Substitutions in an antibody Fv against a Bastillevirus DUF7349 domain-containing protein

Target sequence: MLIGERVAGKVVATVLGQVTFNEKGEAEGLTDEQEQSLAHIGGFTYIAPEVKEEPKQKAAPKSKPKPAPKKGE

Starting Fv: VH: QITLKESGPTLVKPTQTLTLTCTFSGFSISSKFMSISWIRQPPGKALEWLASIFSLNKKVYNPSLKSRLTVTKDTSKNQVVLTMTNMDPVDTATYYCARFLFGGFGYWGQGTLVTVSS VL: DIQMTQSPSSLSTSVGDRVTITCRASQDISFFIAWYQQKPGKAPKLLIYDYNKRASGVASRFSGSGSGTDFTFTISSLQPEDVATYFCQQTLNYPFTFGQGTKLEIK

Predicted starting complex, target first:
């Protein structure tokens, strides 16, 4: 999602046309690719969609014992 | 190398329709970051934005002039065309096409002076 | 529409002097302002965008500051080639609007 805190609640002119930011400063009505294309503008921050939680990388995860077999037996 | 150049008549009579063409090179009008704008400047006065056209054929017009303006694009020729109806002597100005990029108009044509006179 | 009021309308100063030009927006434009230089018979040249960022190839003596409604453009040490008219423009929303310009001359 694209965040523009200093333009919360405003309509902003961009190379994509007018973009509305809600009161939380979140851009509305754009695809993720469109949001990324505007991320270079100062004061805007692009936050990638949550991919899934598997990237908890702080600690080396212990190998998950996924019982290969589910134990069919 | 990015360039823009305006072409069209330099003298127009009152009530006539002005048609100006912006020919550009160094980028495609189908580029995802494309916006071409028309901006005019009466002699000795401030710049006035007229209209913009975007890569997805969106168009925005200056509301004070919207009923008189039409902007179109021709992708095969890398051209954008401005049409302005019912010209009046107060419309005498240098007309520019320009590309908006990164928070400002970074690329401009050289401009063409259009004089509206009998 | 957002009005941009620029001052002064003209300025005459000496080579090496610091030049300051201001623009006031009629409503909050956050940081969405650009500054242009225009020499006679030429198209405007973008100098500053997003209030304080220099466009590519623009000399470091040109800078911008401000926020909200009050913005300042500065030339730290005037050079002979800086004789021109300077304009601000709000880039927040349509219709885009420009200041009336400041004509800068050397004494």
């Amino acid at each position: 999602m694209l965040i523009g805190e200093r333009v919360a609640g405003k309509v902003v002119a961009t190379v994509l046309g007018q973009v509305t930011f809600n009161e939380k400063g979140e851009a509305e009505g754009l695809t993720d690719e469109q949001e990324q294309s505007l991320a270079h503008i100062g004061g805007f921050t692009y936050i990638a969609p949550e991919v899934k939680e598997e990237p908890k990388q702080k600690a080396a995860p212990k190998s998950k014992p996924k019982p290969a077999p589910k134990k069919g037996e | 190398q990015i360039t823009l150049k305006e072409s069209g008549p330099t003298l127009v009579k009152p009530t006539q329709t002005l048609t100006l063409t912006c020919t550009f090179s160094g980028f495609s009008i189908s580029s995802k970051f494309m916006s071409i704008s028309w901006i005019r400047q009466p002699p000795g006065k401030a710049l006035e934005w007229l209209a913009s056209i975007f890569s997805l054929n969106k168009k925005v017009y200056n509301p004070s002039l919207k009923s008189r303006l039409t902007v179109t694009k021709d992708t095969s020729k890398n051209q954008v065309v401005l049409t302005m109806t019912n010209m009046d002597p107060v419309d005498t100005a240098t007309y520019y096409c320009a590309r908006f990029l990164f928070g400002g108009f970074g690329y401009w044509g050289q401009g063409t002076l259009v004089t509206v006179s009998s | 529409d957002i009005q941009m009021t620029q001052s002064p309308s003209s300025l005459s100063t000496s080579v090496g002097d610091r030049v300051t030009i201001t623009c006031r927006a009629s409503q909050d434009i956050s940081f969405f302002i650009a500054w242009y230089q225009q020499k006679p018979g030429k198209a405007p040249k973008l100098l500053i965008y997003d209030y304080n960022k220099r466009a590519s190839g623009v000399a470091s003596r040109f800078s911008g500051s401000g926020s909200g409604t009050d913005f300042t453009f500065t030339i730290s040490s005037l050079q002979p080639e800086d004789v021109a008219t300077y304009f601000c423009q709000q880039t927040l929303n349509y219709p885009f609007t420009f200041g009336q310009g400041t004509k800068l001359e050397i004494k």

The site on the target includes a strand and loop from K10 to Q18, with hydrophobic V12, A13, V15 and L16, and a helix bearing E33 and S37 that leads to H40, I41, G42 and F44. Target R6, V7 and the charged C-terminal tail also contribute. All structures and binding outcomes here are computed predictions, not measurements. Numbering is sequential along each chain, and each mutant is compared with the incumbent, the best design so far.

The first mutant combines heavy-chain K58Y (CDR-H2) and F102S (CDR-H3) with light-chain F31T (CDR-L1) and K53Q (CDR-L2), and ranks about level with the start. Neither Fv can be placed reliably on the target, so there are no contacts to compare. The start remains the incumbent.

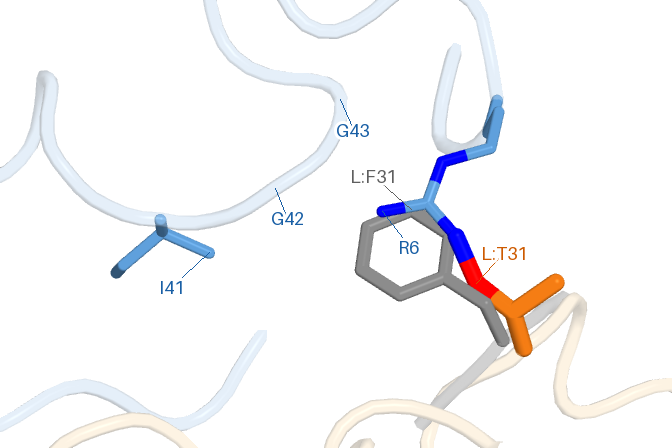
Light-chain F31T, with the old side chain in gray, the new one in orange, and target R6, I41, G42 and G43 in blue. Each close-up shows one of several predicted models, with close polar atoms joined by dashes; a bond that most other predictions lack is treated as absent in the text.

Heavy-chain K32L (CDR-H1), F102N and G103M (CDR-H3), together with light-chain Y94F (CDR-L3), give a mutant predicted to bind better. A defined complex emerges: heavy-chain N102 hydrogen-bonds to target H40, heavy-chain M103 rests against target I41, and light-chain F94 lies on target A13 and Q18. Heavy-chain L32 only grazes target L16 and E33. Nonpolar packing beside a hydrogen bond plausibly helps, though no single substitution can take the credit. All four are kept.

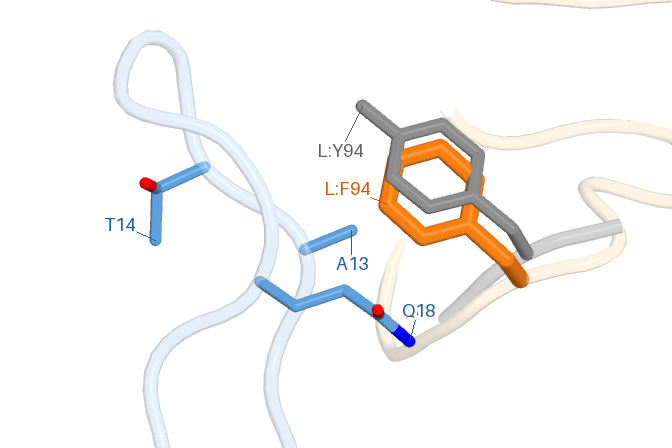
Light-chain Y94F beside target A13, T14 and Q18.

Heavy-chain F33S, in CDR-H1, leaves the ranking essentially unchanged. The phenylalanine covers target L16 and S37, whereas serine finds no lasting partner, and the hydrogen bond from heavy-chain N102 to target H40 disappears too. The contacts do not explain why these losses cost so little. The incumbent stays.

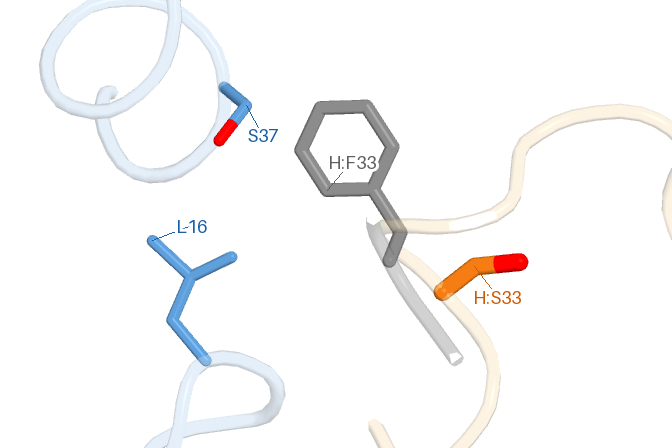
Heavy-chain F33S with target L16 and S37.

Heavy-chain N102Q with light-chain Y51E (CDR-L2) and T91S (CDR-L3) is computed to be neutral and is not kept. The longer amide gives up the hydrogen bond to target H40. Light-chain position 51 has no consistent contact either way, and light-chain position 91 still just brushes target A13. At target G42, packing from light-chain F31 replaces a hydrogen bond from light-chain D50, so gains and losses may cancel.

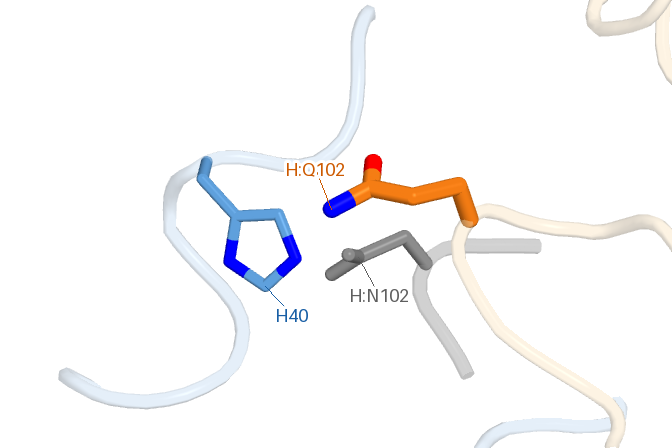
Heavy-chain N102Q next to target H40.

With heavy-chain F54Y in CDR-H2, the Fv ranks about the same. Either ring sits against target V15, L16 and G17, and tyrosine adds a hydrogen bond to the backbone of target T14. That bond may only repay the cost of stripping water from the hydroxyl. Phenylalanine stays.

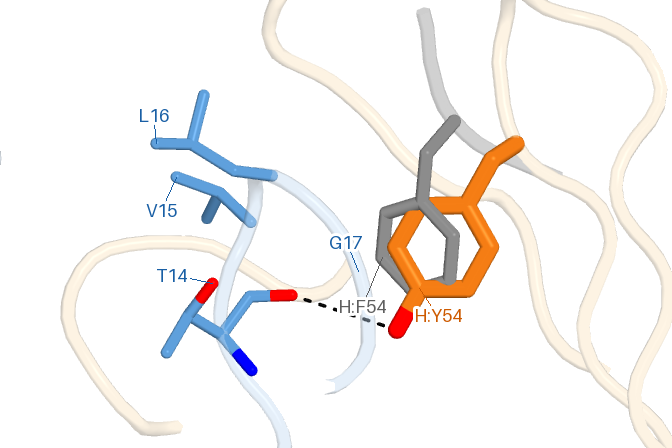
Heavy-chain F54Y with target T14, V15, L16 and G17.

A mutant carrying heavy-chain F100I (CDR-H3) and light-chain S30N (CDR-L1) and T91Y is predicted to bind far worse and is dropped. In the incumbent, heavy-chain F100 packs against target T14, while light-chain S30 and T91 lightly touch target R6 and A13, respectively. The mutant has no dependable placement. Losing the heavy-chain ring or crowding target A13 with tyrosine could be responsible, but the effects cannot be separated.

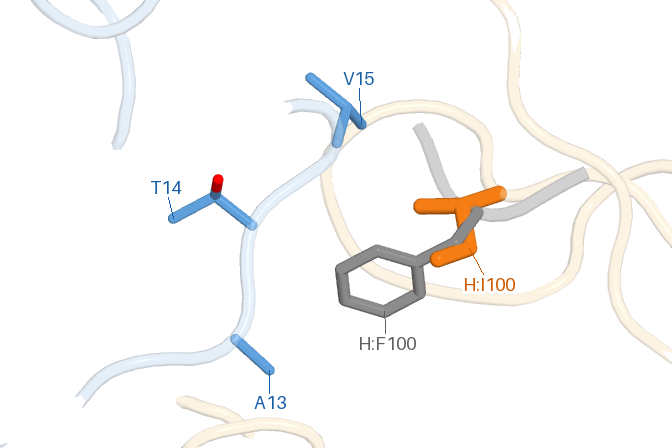
Heavy-chain F100I near target A13, T14 and V15.

Heavy-chain N102R makes no appreciable difference to predicted binding. Arginine only skims target H40, where asparagine makes a hydrogen bond. Perhaps in compensation, heavy-chain L32 gains packing with target E33, and light-chain F31 with target G42 and G43. Asparagine is retained, although its hydrogen bond looks dispensable.

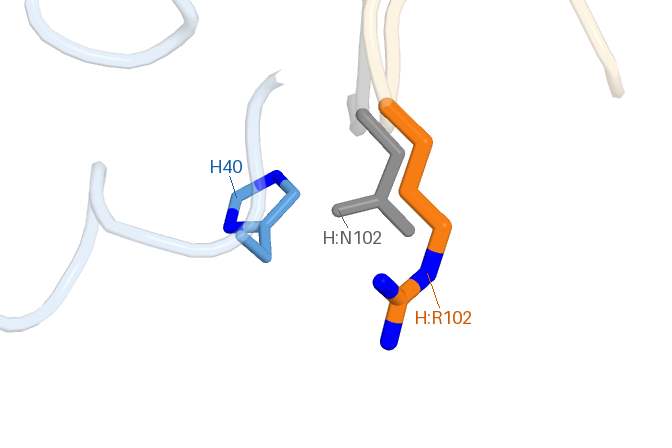
Heavy-chain N102R beside target H40.

Heavy-chain V60S, in CDR-H2, ranks alongside the incumbent and is not adopted. Both side chains scarcely reach target Q18, which suggests a peripheral position where polarity matters little.

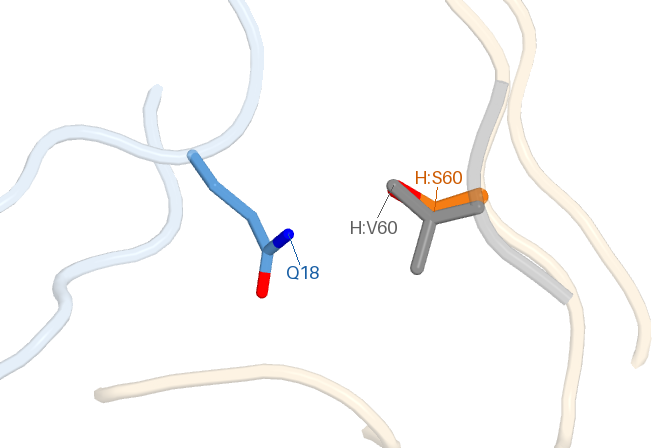
Heavy-chain V60S with target Q18.

Light-chain F31Y is computed to be favorable. Phenylalanine packs against target R6, while tyrosine makes only glancing contact with it. A more polar ring may suit the surroundings of a charged residue, but no new contact accounts for the gain. This mutant becomes the incumbent.

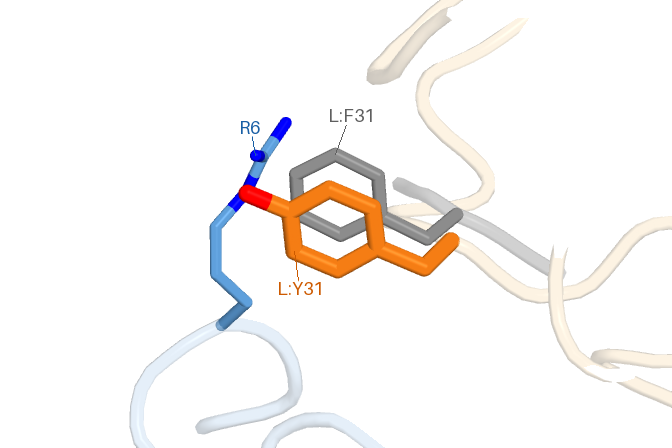
Light-chain F31Y next to target R6.

Light-chain F96W, in CDR-L3, ranks worse. Both rings rest on target A13, but with tryptophan present, heavy-chain F54 loses its packing against target L16. The larger indole may nudge neighboring loops without adding a useful contact of its own. Phenylalanine stays.

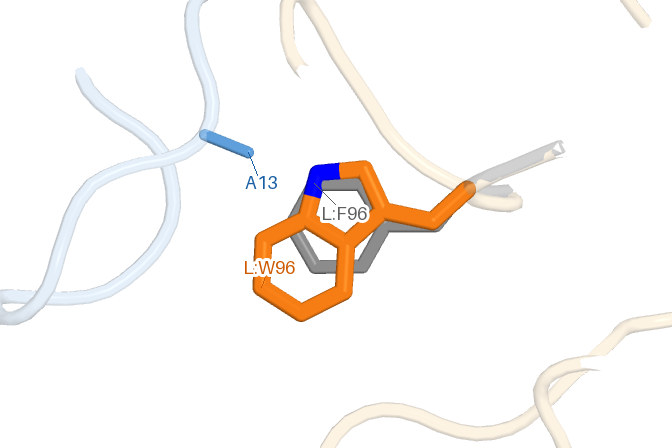
Light-chain F96W beside target A13.

Combining light-chain S30Q and F32Y (CDR-L1) with light-chain L92F and F94G (CDR-L3) is computed to be strongly unfavorable. In the incumbent, light-chain S30 just reaches target R6, light-chain F32 nestles among target V7, I41 and F44, and light-chain F94 covers target A13 and Q18. Light-chain L92 packs with target V12 and forms a backbone-to-backbone hydrogen bond with target A13. No reliable complex remains, plausibly because so much hydrophobic packing changes at once. The set is discarded.

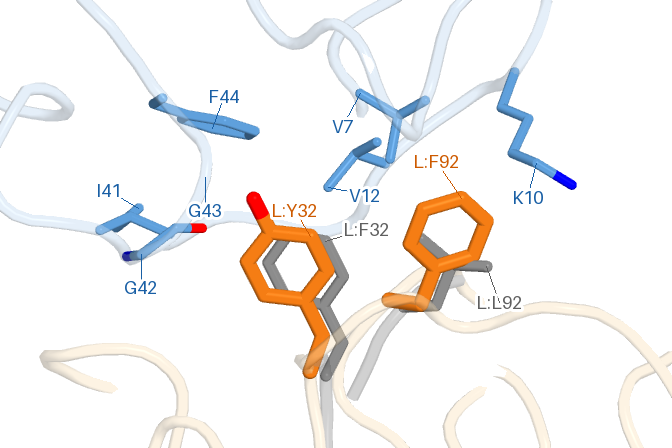
Light-chain L92F and F32Y, laid onto the earlier design's pose, with target V7, V12, I41 and F44.

Heavy-chain F33G and F54H plus light-chain F32L and F94P rank far worse and are also set aside. The heavy-chain rings both contact target V15 and L16, while the light-chain rings cover the patches around target I41 and A13. With all four replaced, the Fv has no well-defined position. Since losing the heavy-chain F33 ring alone is tolerated with serine, the likelier causes are the other replacements, cumulative loss of packing, or backbone effects of glycine and proline.

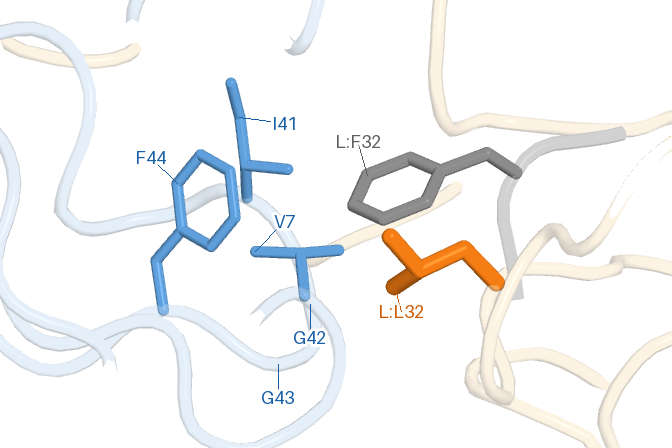
Light-chain F32L among target V7, I41, G42, G43 and F44.

The light-chain mutant S30W, F32Y, F96M is predicted to bind worse. The tryptophan extends a marginal contact into packing on target R6 and G43, and light-chain Y31 picks up target G42 and G43. However, light-chain Y32 keeps target I41 but leaves V7 and F44, hydrogen-bonding to the target G42 backbone instead, and the methionine hardly meets target A13. The new contacts apparently cannot replace the lost hydrophobic fit, and the incumbent stands.

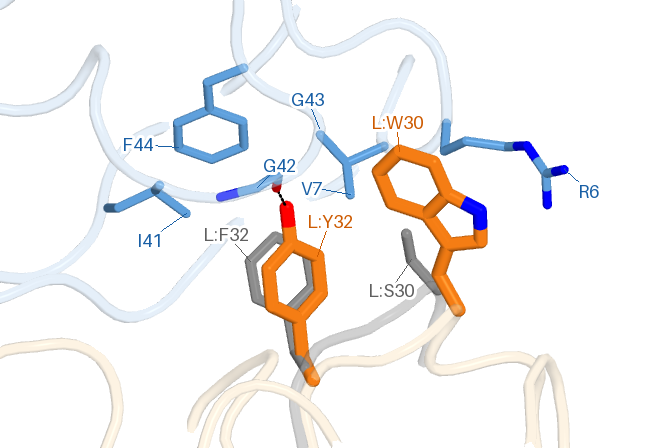
Light-chain F32Y and S30W with target R6, V7 and I41 through F44.

Heavy-chain S35G (CDR-H1) and L101Y (CDR-H3) with light-chain T91S yield an Fv predicted to bind far better. The leucine packs against target V15, whereas the tyrosine meets target H40, a suitable partner for an aromatic ring. Heavy-chain position 35 and light-chain position 91 still only brush target V15 and A13, respectively.

The whole Fv also shifts. Heavy-chain L32, F33 and K58 gain target S37, H40 and L16, respectively, while heavy-chain F33 leaves target V15 and heavy-chain F54 leaves target L16 and G17. The tyrosine is a tempting explanation, but the two smaller residues may allow the movement, and none is tested alone. All three carry forward.

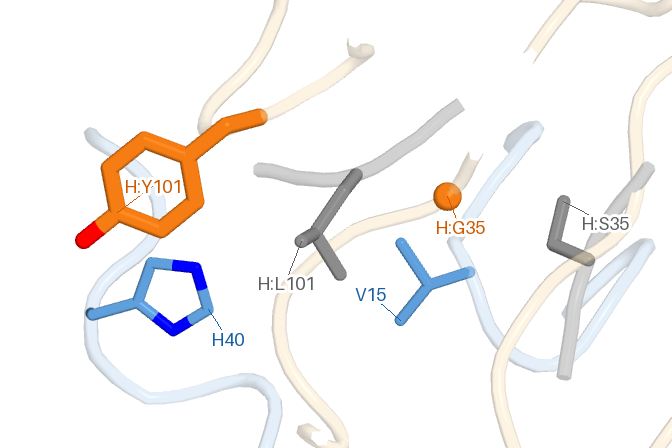
Heavy-chain L101Y and S35G with target V15 and H40.

Heavy-chain N102T joined with light-chain D50E (CDR-L2), L92M and F94N ranks worse and is not kept. Threonine preserves packing with target H40, and methionine retains the target V12 and A13 contacts while adding K10. But glutamate trades the aspartate's salt bridge with target R6 for a hydrogen bond to the target G42 backbone, and light-chain N94 gives up the ring's packing on target A13, G17 and Q18. Heavy-chain K58 also loses target L16 and G17. These losses probably outweigh new CDR-L1 contacts with target I41 and G42.

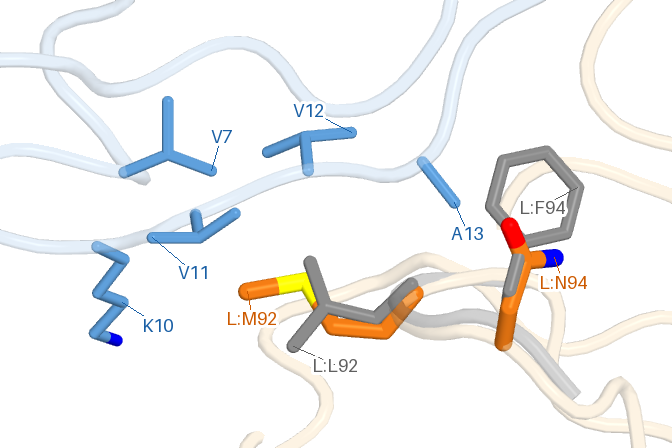
Light-chain L92M and F94N, with the old binder laid onto the new pose, near target V7 and K10 through A13.

Light-chain Y31N is predicted to bind better and is kept. In the shifted incumbent the tyrosine packs against target R6, which asparagine only grazes. Neighboring light-chain S30 now packs with target R6 and hydrogen-bonds to both it and target K10, suggesting that the smaller residue lets the loop settle closer. The gain comes despite lost packing of heavy-chain F33 on target H40, heavy-chain K58 on target L16, and light-chain F32 on target V7.

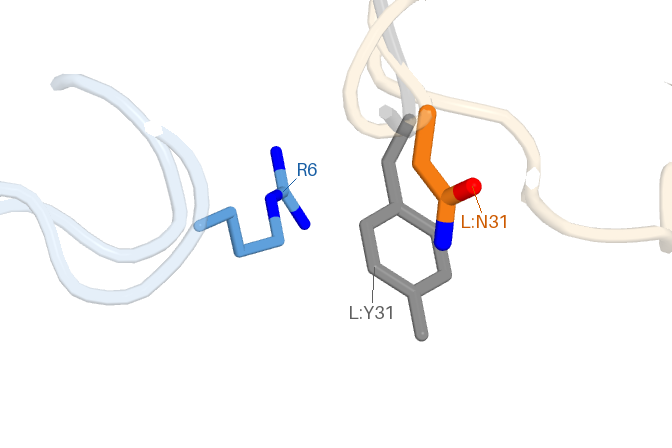
Light-chain Y31N beside target R6, with the old binder laid onto the new pose.

That mutant is the best overall, ranking far better than the start and having a confidently modeled interface. It carries heavy-chain K32L, S35G, L101Y, F102N and G103M, and light-chain F31N, T91S and Y94F.

Final Fv: VH: QITLKESGPTLVKPTQTLTLTCTFSGFSISSLFMGISWIRQPPGKALEWLASIFSLNKKVYNPSLKSRLTVTKDTSKNQVVLTMTNMDPVDTATYYCARFYNMGFGYWGQGTLVTVSS VL: DIQMTQSPSSLSTSVGDRVTITCRASQDISNFIAWYQQKPGKAPKLLIYDYNKRASGVASRFSGSGSGTDFTFTISSLQPEDVATYFCQQSLNFPFTFGQGTKLEIK

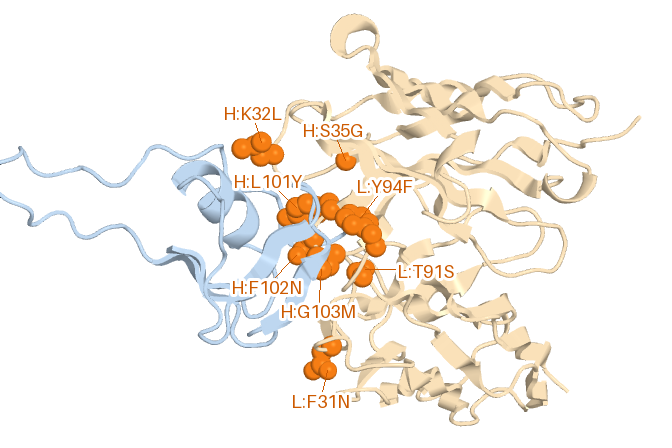
The whole final complex, with the target in pale blue, the binder in pale orange, and side chains that differ from the start as orange spheres.

For this target, the predictions favor a well-fitted hydrophobic center. Light-chain F32 covers target I41 and F44, light-chain F94 and F96 meet target A13, and light-chain L92 packs on target V12 while pairing with the strand's backbone. Heavy-chain F54 and F100 supply rings for target V15, and heavy-chain M103 a flexible nonpolar side chain for target I41. At target H40, the favored design has an aromatic at heavy-chain position 101, accompanied by small residues at heavy-chain 35 and light-chain 91. Heavy-chain positions 33, 60 and 102 appear more forgiving, at least before the shift.

Around that center, the predictions favor short polar side chains at light-chain positions 30 and 31, along with complementary charges: light-chain D50 for target R6, light-chain D28 for target K10, and heavy-chain R99 for target E73. They disfavor tryptophan at light-chain 96. On the less direct evidence of combined substitutions, they also argue against replacing light-chain F32, removing the rings at light-chain 94 or heavy-chain 100, or sacrificing the salt bridge to target R6.